# Interface edits in a minibinder against an Escherichia coli glycosyl transferase family 1 domain-containing protein

Sequence of the target protein: MNKSLVRNNNKKDVRIFYPAVPRIFKNFEVIIRAAQILQDKNIHFYLTFDGTENKYAKRIYKLASELKNVHFLGYLNATEMVNFYQDSDIICFPSKLETWGLPLSEAKTYKKWIFAADLPYAHEVLYNYSKTRYFPFDDEKILVRYILEYTSKNMHEDIKNSRVNFNNVRCIDWF

Sequence of the 63-residue starting binder: MTQEEVEALIAAEEEFIRRGFRRNYMDDPDPEYRRKKARENEEFIKENREDIRDEARQLREAQ

Here is the predicted structure of the unmutated complex.
């Protein structure tokens, strides 16, 4: 069974994809909290696990059990991954740590808006990528604000594409 | 798997997480900020020890 999203040139939904295995530092909690705020909107979150993988996955699945805008896709093969990258509007990476950031690097090749945790790994991977916003990893309100800016077409590319200025700012200085 | 082998896998997972978090603050010039983040790193590991143990067990069972 190939999992996919229906392509629609005049679609009104906003589709947010977070491709990650369910590990405790991947921070699905901020996604669930954002989805709770947005549950009356046509805004949908797609996650690449099914809630059976481990205790953390089960906990996240239970937290989302009453939400109609969170979709647990299970494992995606390579073709399905391409389909979801292509058909999503926003790629979201709220992870608290990454070593290689391969899914984040891959997301750049699809030229999608990327909303990432405001942490050094994300700035390193996303340098020179103008379709990005950084949010504090535990602040769903800022994540929601960026999602709503996208839906209202008020979102402009970051032309500087600059990362954190090292002179007198912390890597996560808006906390 | 022996109990010793299980504990070694859990320790390796903790160290992976500790090192990953360290990259978020290790280059900050303020030593008090670095110390605060190091304490938060250890607290995260402590609070999530049961999930870390569960992840280590699931990895073994999947093999």

The site combined a nonpolar surface, formed by target Ile24, Phe25 and Leu97, with the basic residues Arg23, Lys55, Arg59 and Lys96. The binder's first helix lay across target Arg23, Phe25 and the loop carrying Lys96 and Leu97, while its second covered Ile24 and reached Lys55. All structures and outcomes were computed rather than measured, so every effect on binding is a prediction.

## 1. E55R

The model estimated that E55R greatly diminished binding relative to the starting design. Binder Glu55, on the second helix, had formed a salt bridge with target Arg23 and a hydrogen bond to the backbone of Ile24. Arginine would bring a like charge beside Arg23, which may explain why the candidate had no reliable placement. The starting sequence remained the working design.

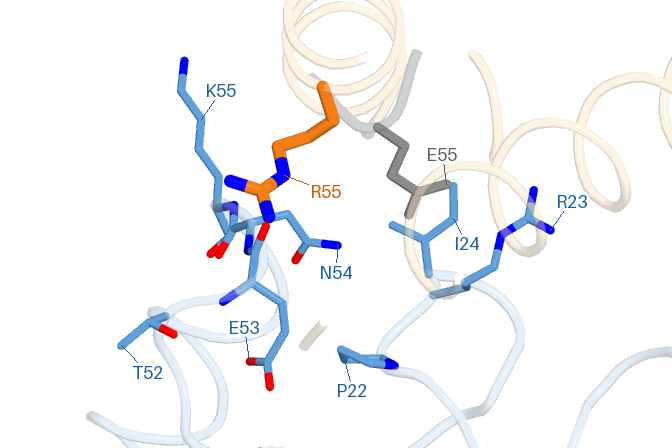
E55R is overlaid on the earlier pose near target Arg23 and Ile24, with the old side chain gray, the new one orange and target residues blue. These views use one predicted model apiece and draw its polar contacts as dashes; the text counts only contacts that most of the models share.

## 2. F44Y+E55A

With F44Y+E55A, the binder was predicted to bind far less avidly, and the pair was dropped. Binder Phe44, on the second helix, had rested against target Ile24 and Phe25. Tyrosine added a hydroxyl at that nonpolar contact, while Ala55 offered little to replace the glutamate's interactions with target Arg23. Either edit could have been responsible, and the bound geometry was uncertain.

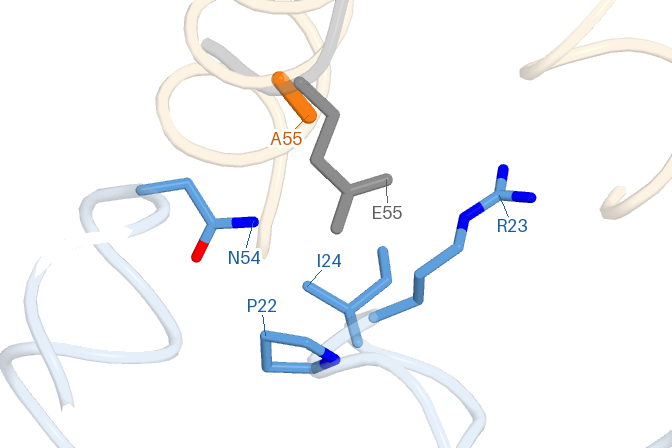
E55A is overlaid on the earlier pose near target Pro22, Arg23, Ile24 and Asn54.

## 3. G20N+N24T

G20N+N24T appeared to leave predicted affinity much lower and was not kept. On the first helix, binder Gly20 had just grazed target Leu97, and Asn24 had hydrogen-bonded to the backbone of target Lys96 while touching Leu119 and Pro120. No dependable complex emerged. Asn20 may have crowded the loop, or the shorter, branched Thr24 may have missed the hydrogen bond.

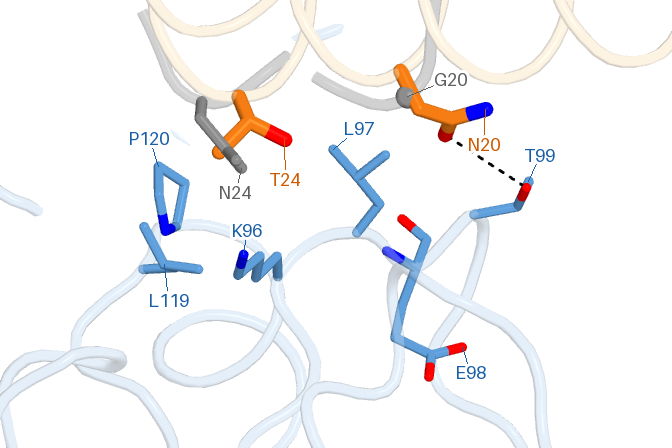
G20N+N24T is shown with target Lys96, Leu97, Leu119 and Pro120.

## 4. F21L+E55F

F21L+E55F on the binder moved predicted binding up, and this candidate became the working design. Leu21, on the first helix, kept the phenylalanine's contacts with target Lys96 and Leu97. Phe55 gave up the salt bridge and the interactions with target Ile24 but still lay against Arg23, whose flat guanidinium group can pair well with an aromatic ring.

Elsewhere, binder Ile17, Phe44 and Asp51 gained contacts with target Ile24, Lys96 and Tyr56, respectively, suggesting that the helices had settled differently. Neither edit could be credited alone, but an acid at position 55 was evidently dispensable.

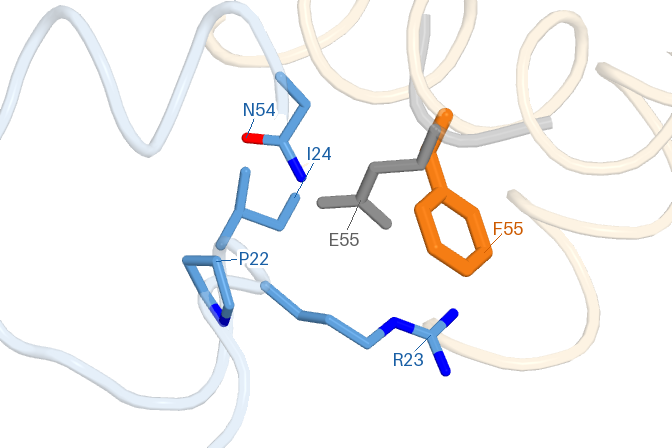
E55F is shown with target Pro22, Arg23, Ile24 and Asn54.

## 5. F44W

For F44W, computed affinity was sharply diminished versus the working design, which stayed in place. Binder Phe44 had touched both target Ile24 and Lys96. The larger indole may not have fitted between them, although the model gave no trustworthy arrangement to confirm this.

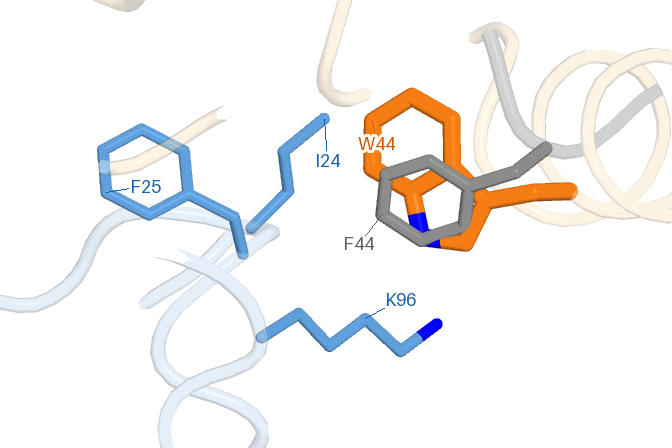
F44W is overlaid on the earlier pose near target Ile24, Phe25 and Lys96.

## 6. F44L

The model estimated that F44L severely weakened binding, so Phe44 was retained. The candidate could not be placed with confidence. Leucine is nonpolar but smaller and lacks a flat ring, so it may have failed to span target Ile24 and Lys96. Together with the tryptophan result, this suggested that shape mattered beyond hydrophobicity.

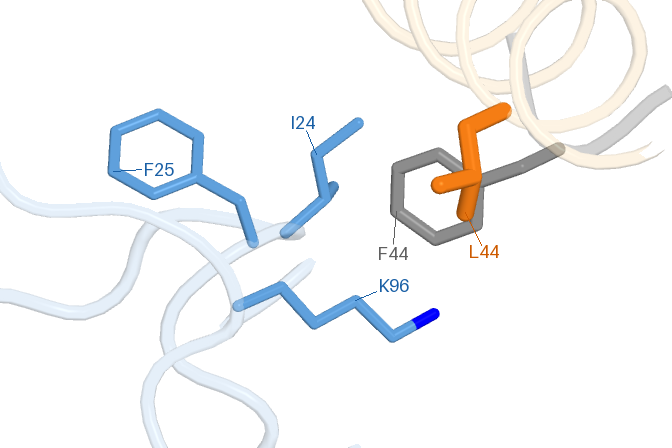
F44L is overlaid on the earlier pose near target Ile24, Phe25 and Lys96.

## 7. F16Q+N24D

With F16Q+N24D, the binder was expected to hold the target far less avidly, and neither edit was kept. Glutamine removed the aromatic contact between binder Phe16, on the first helix, and target Phe25. Aspartate lacks the amide donor through which binder Asn24 probably bonded to the target Lys96 backbone. Either loss could explain the absence of a well-defined complex.

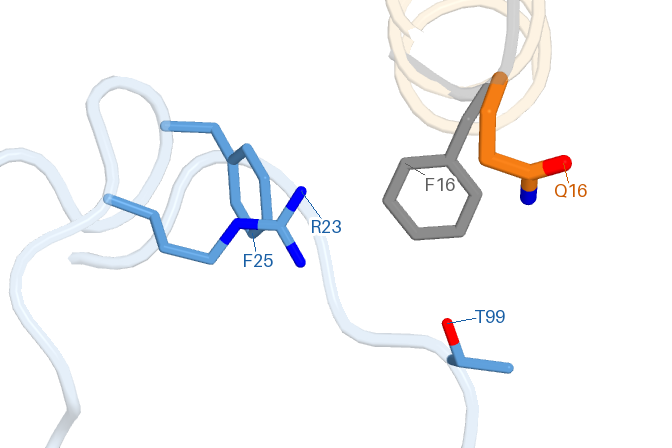
F16Q is overlaid on the earlier pose near target Arg23, Phe25 and Thr99.

## 8. N24L+I52L

N24L+I52L seemed to leave modelled affinity far lower and was set aside. Binder Leu24 could offer no side-chain hydrogen bond to target Lys96, while Leu52 changed the branching of a second-helix residue that had rested on target Ile24. The binding mode was unresolved, and the two effects could not be separated.

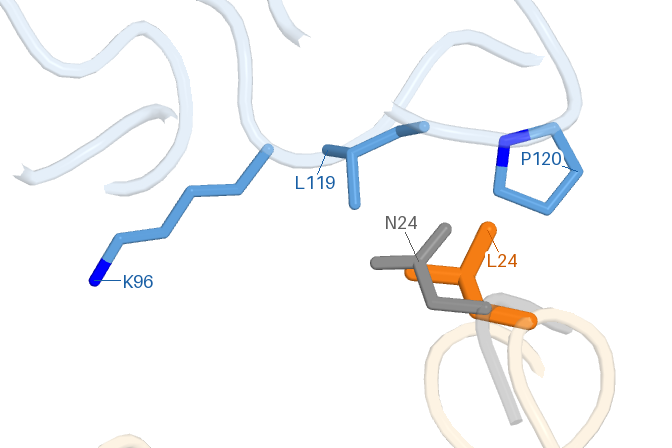
N24L is overlaid on the earlier pose near target Lys96, Leu119 and Pro120.

## 9. F16Y+F55Y

F16Y+F55Y sent predicted binding steeply down against the working design, so both phenylalanines stayed. Binder Phe16 had contacted target Phe25, and Phe55 had contacted target Arg23. Each edit added only a hydroxyl, yet no convincing placement remained. One or both hydroxyls may have lacked room or a hydrogen-bonding partner.

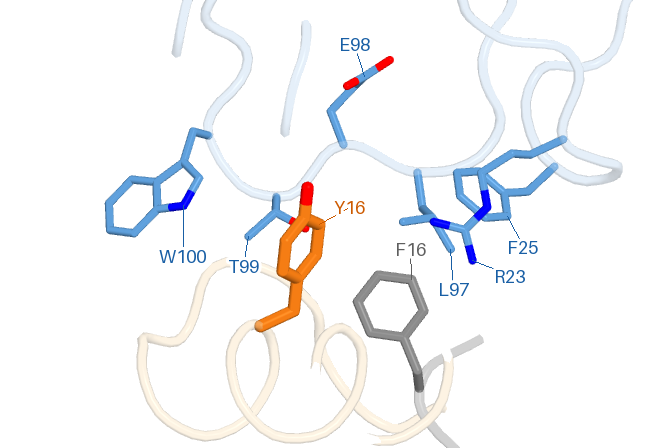
F16Y is overlaid on the earlier pose near target Phe25, Leu97, Thr99 and Trp100.

## 10. Q58R

For Q58R, predicted affinity was roughly retained, and the working design was unchanged. Binder Gln58, late in the second helix, had hydrogen-bonded to the backbone of target Glu53. Arginine instead lay against target Asn54 and came near the positive charge of target Lys58. The tolerated exchange suggested that this hydrogen bond was not essential.

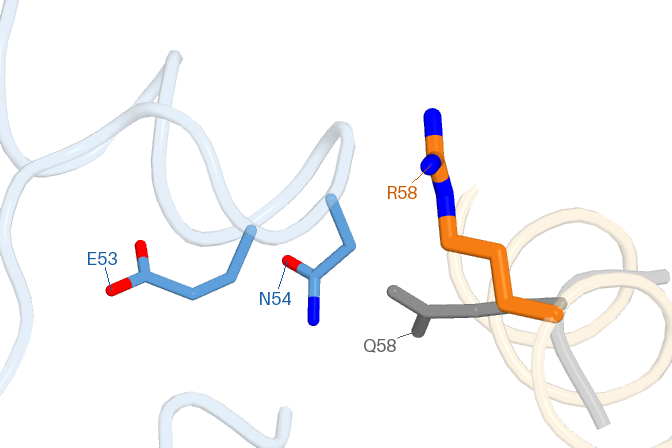
Q58R is shown with target Glu53 and Asn54.

## 11. F16L+D54E

The model estimated that F16L+D54E greatly reduced binding, and the pair was discarded. Binder Leu16 had no ring to set against target Phe25. Glu54 lengthened a second-helix side chain that had touched target Lys55 and hydrogen-bonded to its backbone. Both edits preserved chemical class, so altered shape or reach was a plausible cause, though the resulting structure was unreliable.

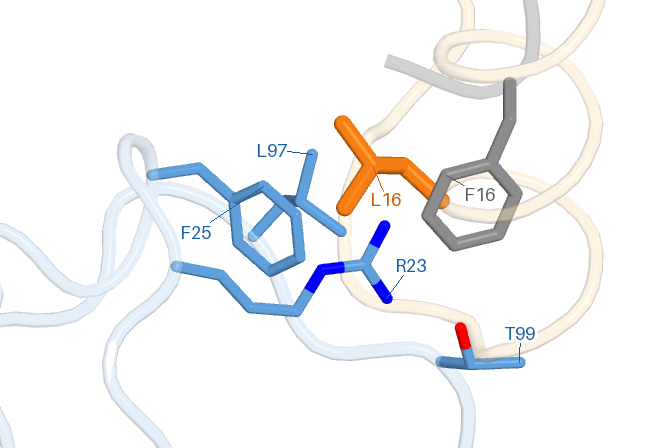
F16L is overlaid on the earlier pose near target Arg23, Phe25, Leu97 and Thr99.

## 12. E13Q

With E13Q, the binder was predicted to bind much less avidly, so Glu13 was kept. This first-helix residue had formed a salt bridge with target Arg23. Glutamine is similar in size but neutral, and the candidate had no clear position on the target. The charge probably mattered, perhaps especially once binder residue 55 no longer supplied an acid.

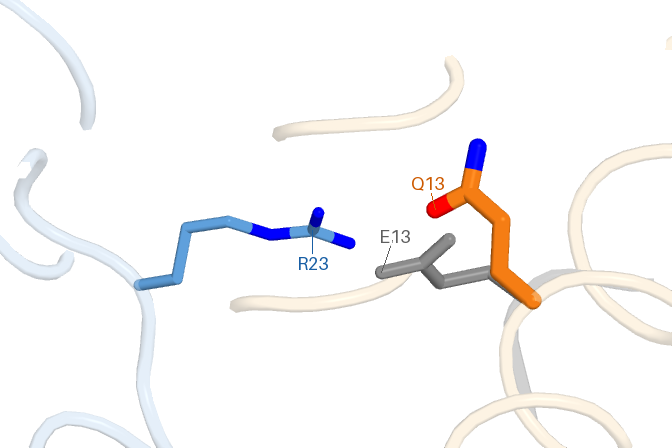
E13Q is overlaid on the earlier pose near target Arg23.

## 13. D51Y

D51Y appeared to leave predicted affinity higher and was carried into the working design. Binder Asp51, on the second helix, had touched target Ile24 and Tyr56, hydrogen-bonded to the Tyr56 backbone and formed a salt bridge with Arg59. Tyrosine lost both polar interactions but packed against target Ile24, Lys55, Tyr56 and Arg59. A broad ring among nonpolar groups and long basic side chains apparently outweighed an ion pair that had to compete with water.

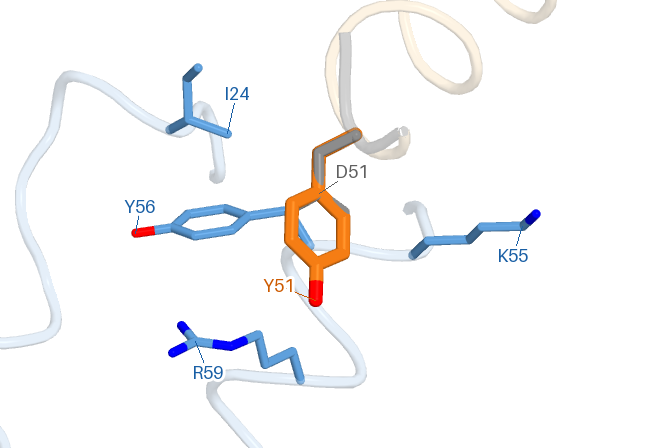
D51Y is shown with target Ile24, Lys55, Tyr56 and Arg59.

## 14. E43R+F44W

E43R+F44W on the binder brought computed binding far below that of the new working design and was not adopted. Binder Glu43 had made no persistent target contact, whereas Phe44 had bridged target Ile24 and Lys96. The complex was poorly defined, as with F44W alone, making tryptophan the likelier cause.

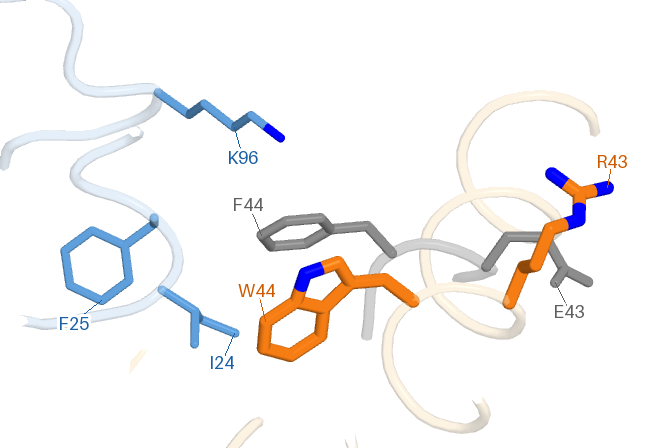
E43R+F44W is overlaid on the earlier pose near target Ile24, Phe25 and Lys96.

## 15. F44D

For F44D, modelled affinity was heavily diminished, and the edit was dropped. Although target Lys96 offered an opposite charge nearby, no credible bound arrangement resulted. Aspartate probably lost the ring's packing while placing a charge beside nonpolar target Ile24.

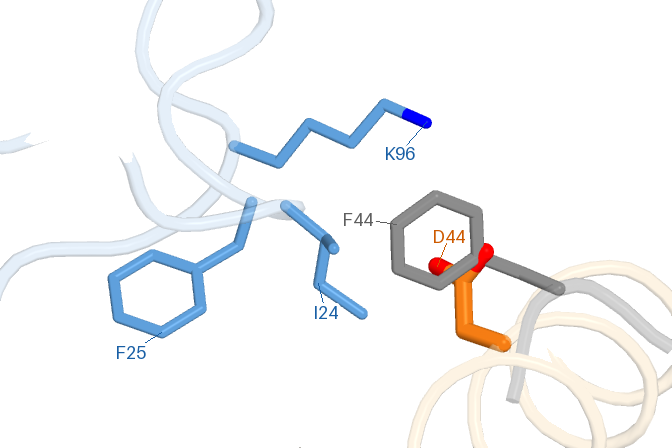
F44D is overlaid on the earlier pose near target Ile24, Phe25 and Lys96.

## 16. R53E

The model estimated that R53E did not appreciably change binding, and the working design kept Arg53. Neither side chain at this second-helix position made lasting contact with the target, which probably explained why a full charge reversal was tolerated.

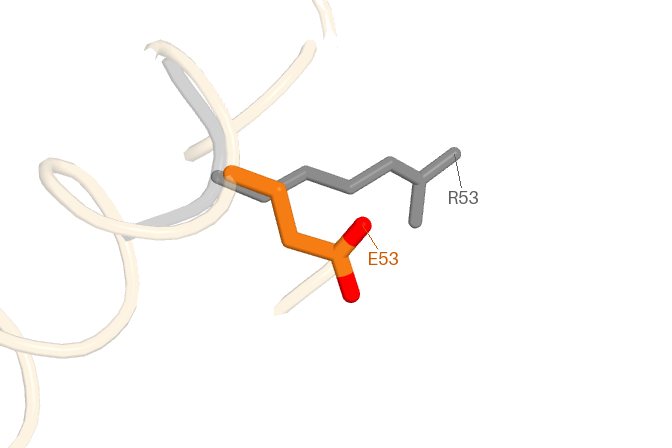
R53E is shown with no target residue close enough to be drawn.

## 17. G20A+Q58K

With G20A+Q58K, the binder was expected to bind far less avidly, and the pair was not retained. Binder Ala20 pressed against target Leu97, which glycine had only brushed. Binder Lys58 touched target Glu53 and Asn54 but lost the glutamine's backbone hydrogen bond. These contacts did not readily explain so large a drop. Because Q58R had been tolerated and the G20N candidate had also fared badly, crowding at position 20 was plausible, though never isolated.

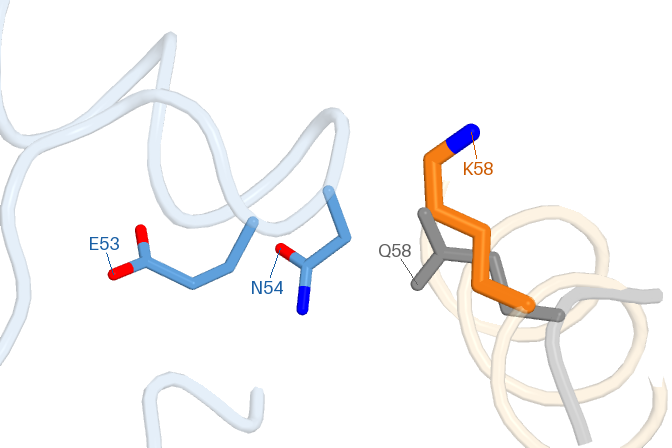
Q58K is shown with target Glu53 and Asn54.

## 18. D28E+F44W

D28E+F44W seemed to leave predicted affinity much lower, and the working design stood. Binder Asp28, in the connecting loop, had no stable target contact in that design. The candidate's placement was doubtful, most likely because tryptophan again disturbed the fit against target Ile24 and Lys96.

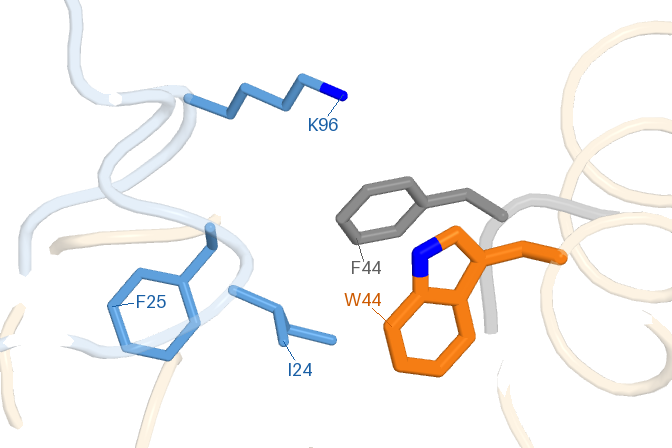
F44W is overlaid on the earlier pose near target Ile24, Phe25 and Lys96.

## The best design and the target's preferences

The best design carried F21L+D51Y+E55F and was predicted to bind far better than the starting design, with a confidently modelled interface.

Final sequence: MTQEEVEALIAAEEEFIRRGLRRNYMDDPDPEYRRKKARENEEFIKENREYIRDFARQLREAQ

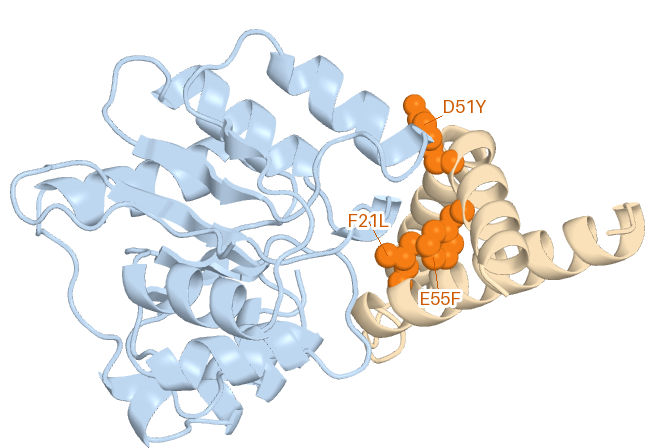
The final complex is shown with the target pale blue, the binder pale orange and the side chains changed by F21L+D51Y+E55F as orange spheres.

The predictions favored close nonpolar packing over target Ile24, Phe25, Lys96 and Leu97, supplied by binder Phe16, Ile17, Leu21, Phe44 and Ile52. Phenylalanine at 44 had the firmest support, since larger, smaller and charged replacements each fared badly alone. Phenylalanine also appeared preferable at 16, although it was only replaced in pairs. Beside this core, the predictions favored rings against basic residues: binder Tyr51 at target Lys55 and Arg59 and, in combination with Leu21, binder Phe55 at target Arg23.

Among polar contacts, they favored an acid at binder position 13 for target Arg23 and, on evidence from paired edits, asparagine at 24 for the target Lys96 backbone. Binder positions 53 and 58 each tolerated a change in charge without gain. The predictions argued against neutralizing Glu13, replacing Phe44 or placing arginine at 55 and, less certainly, against anything larger than glycine at 20.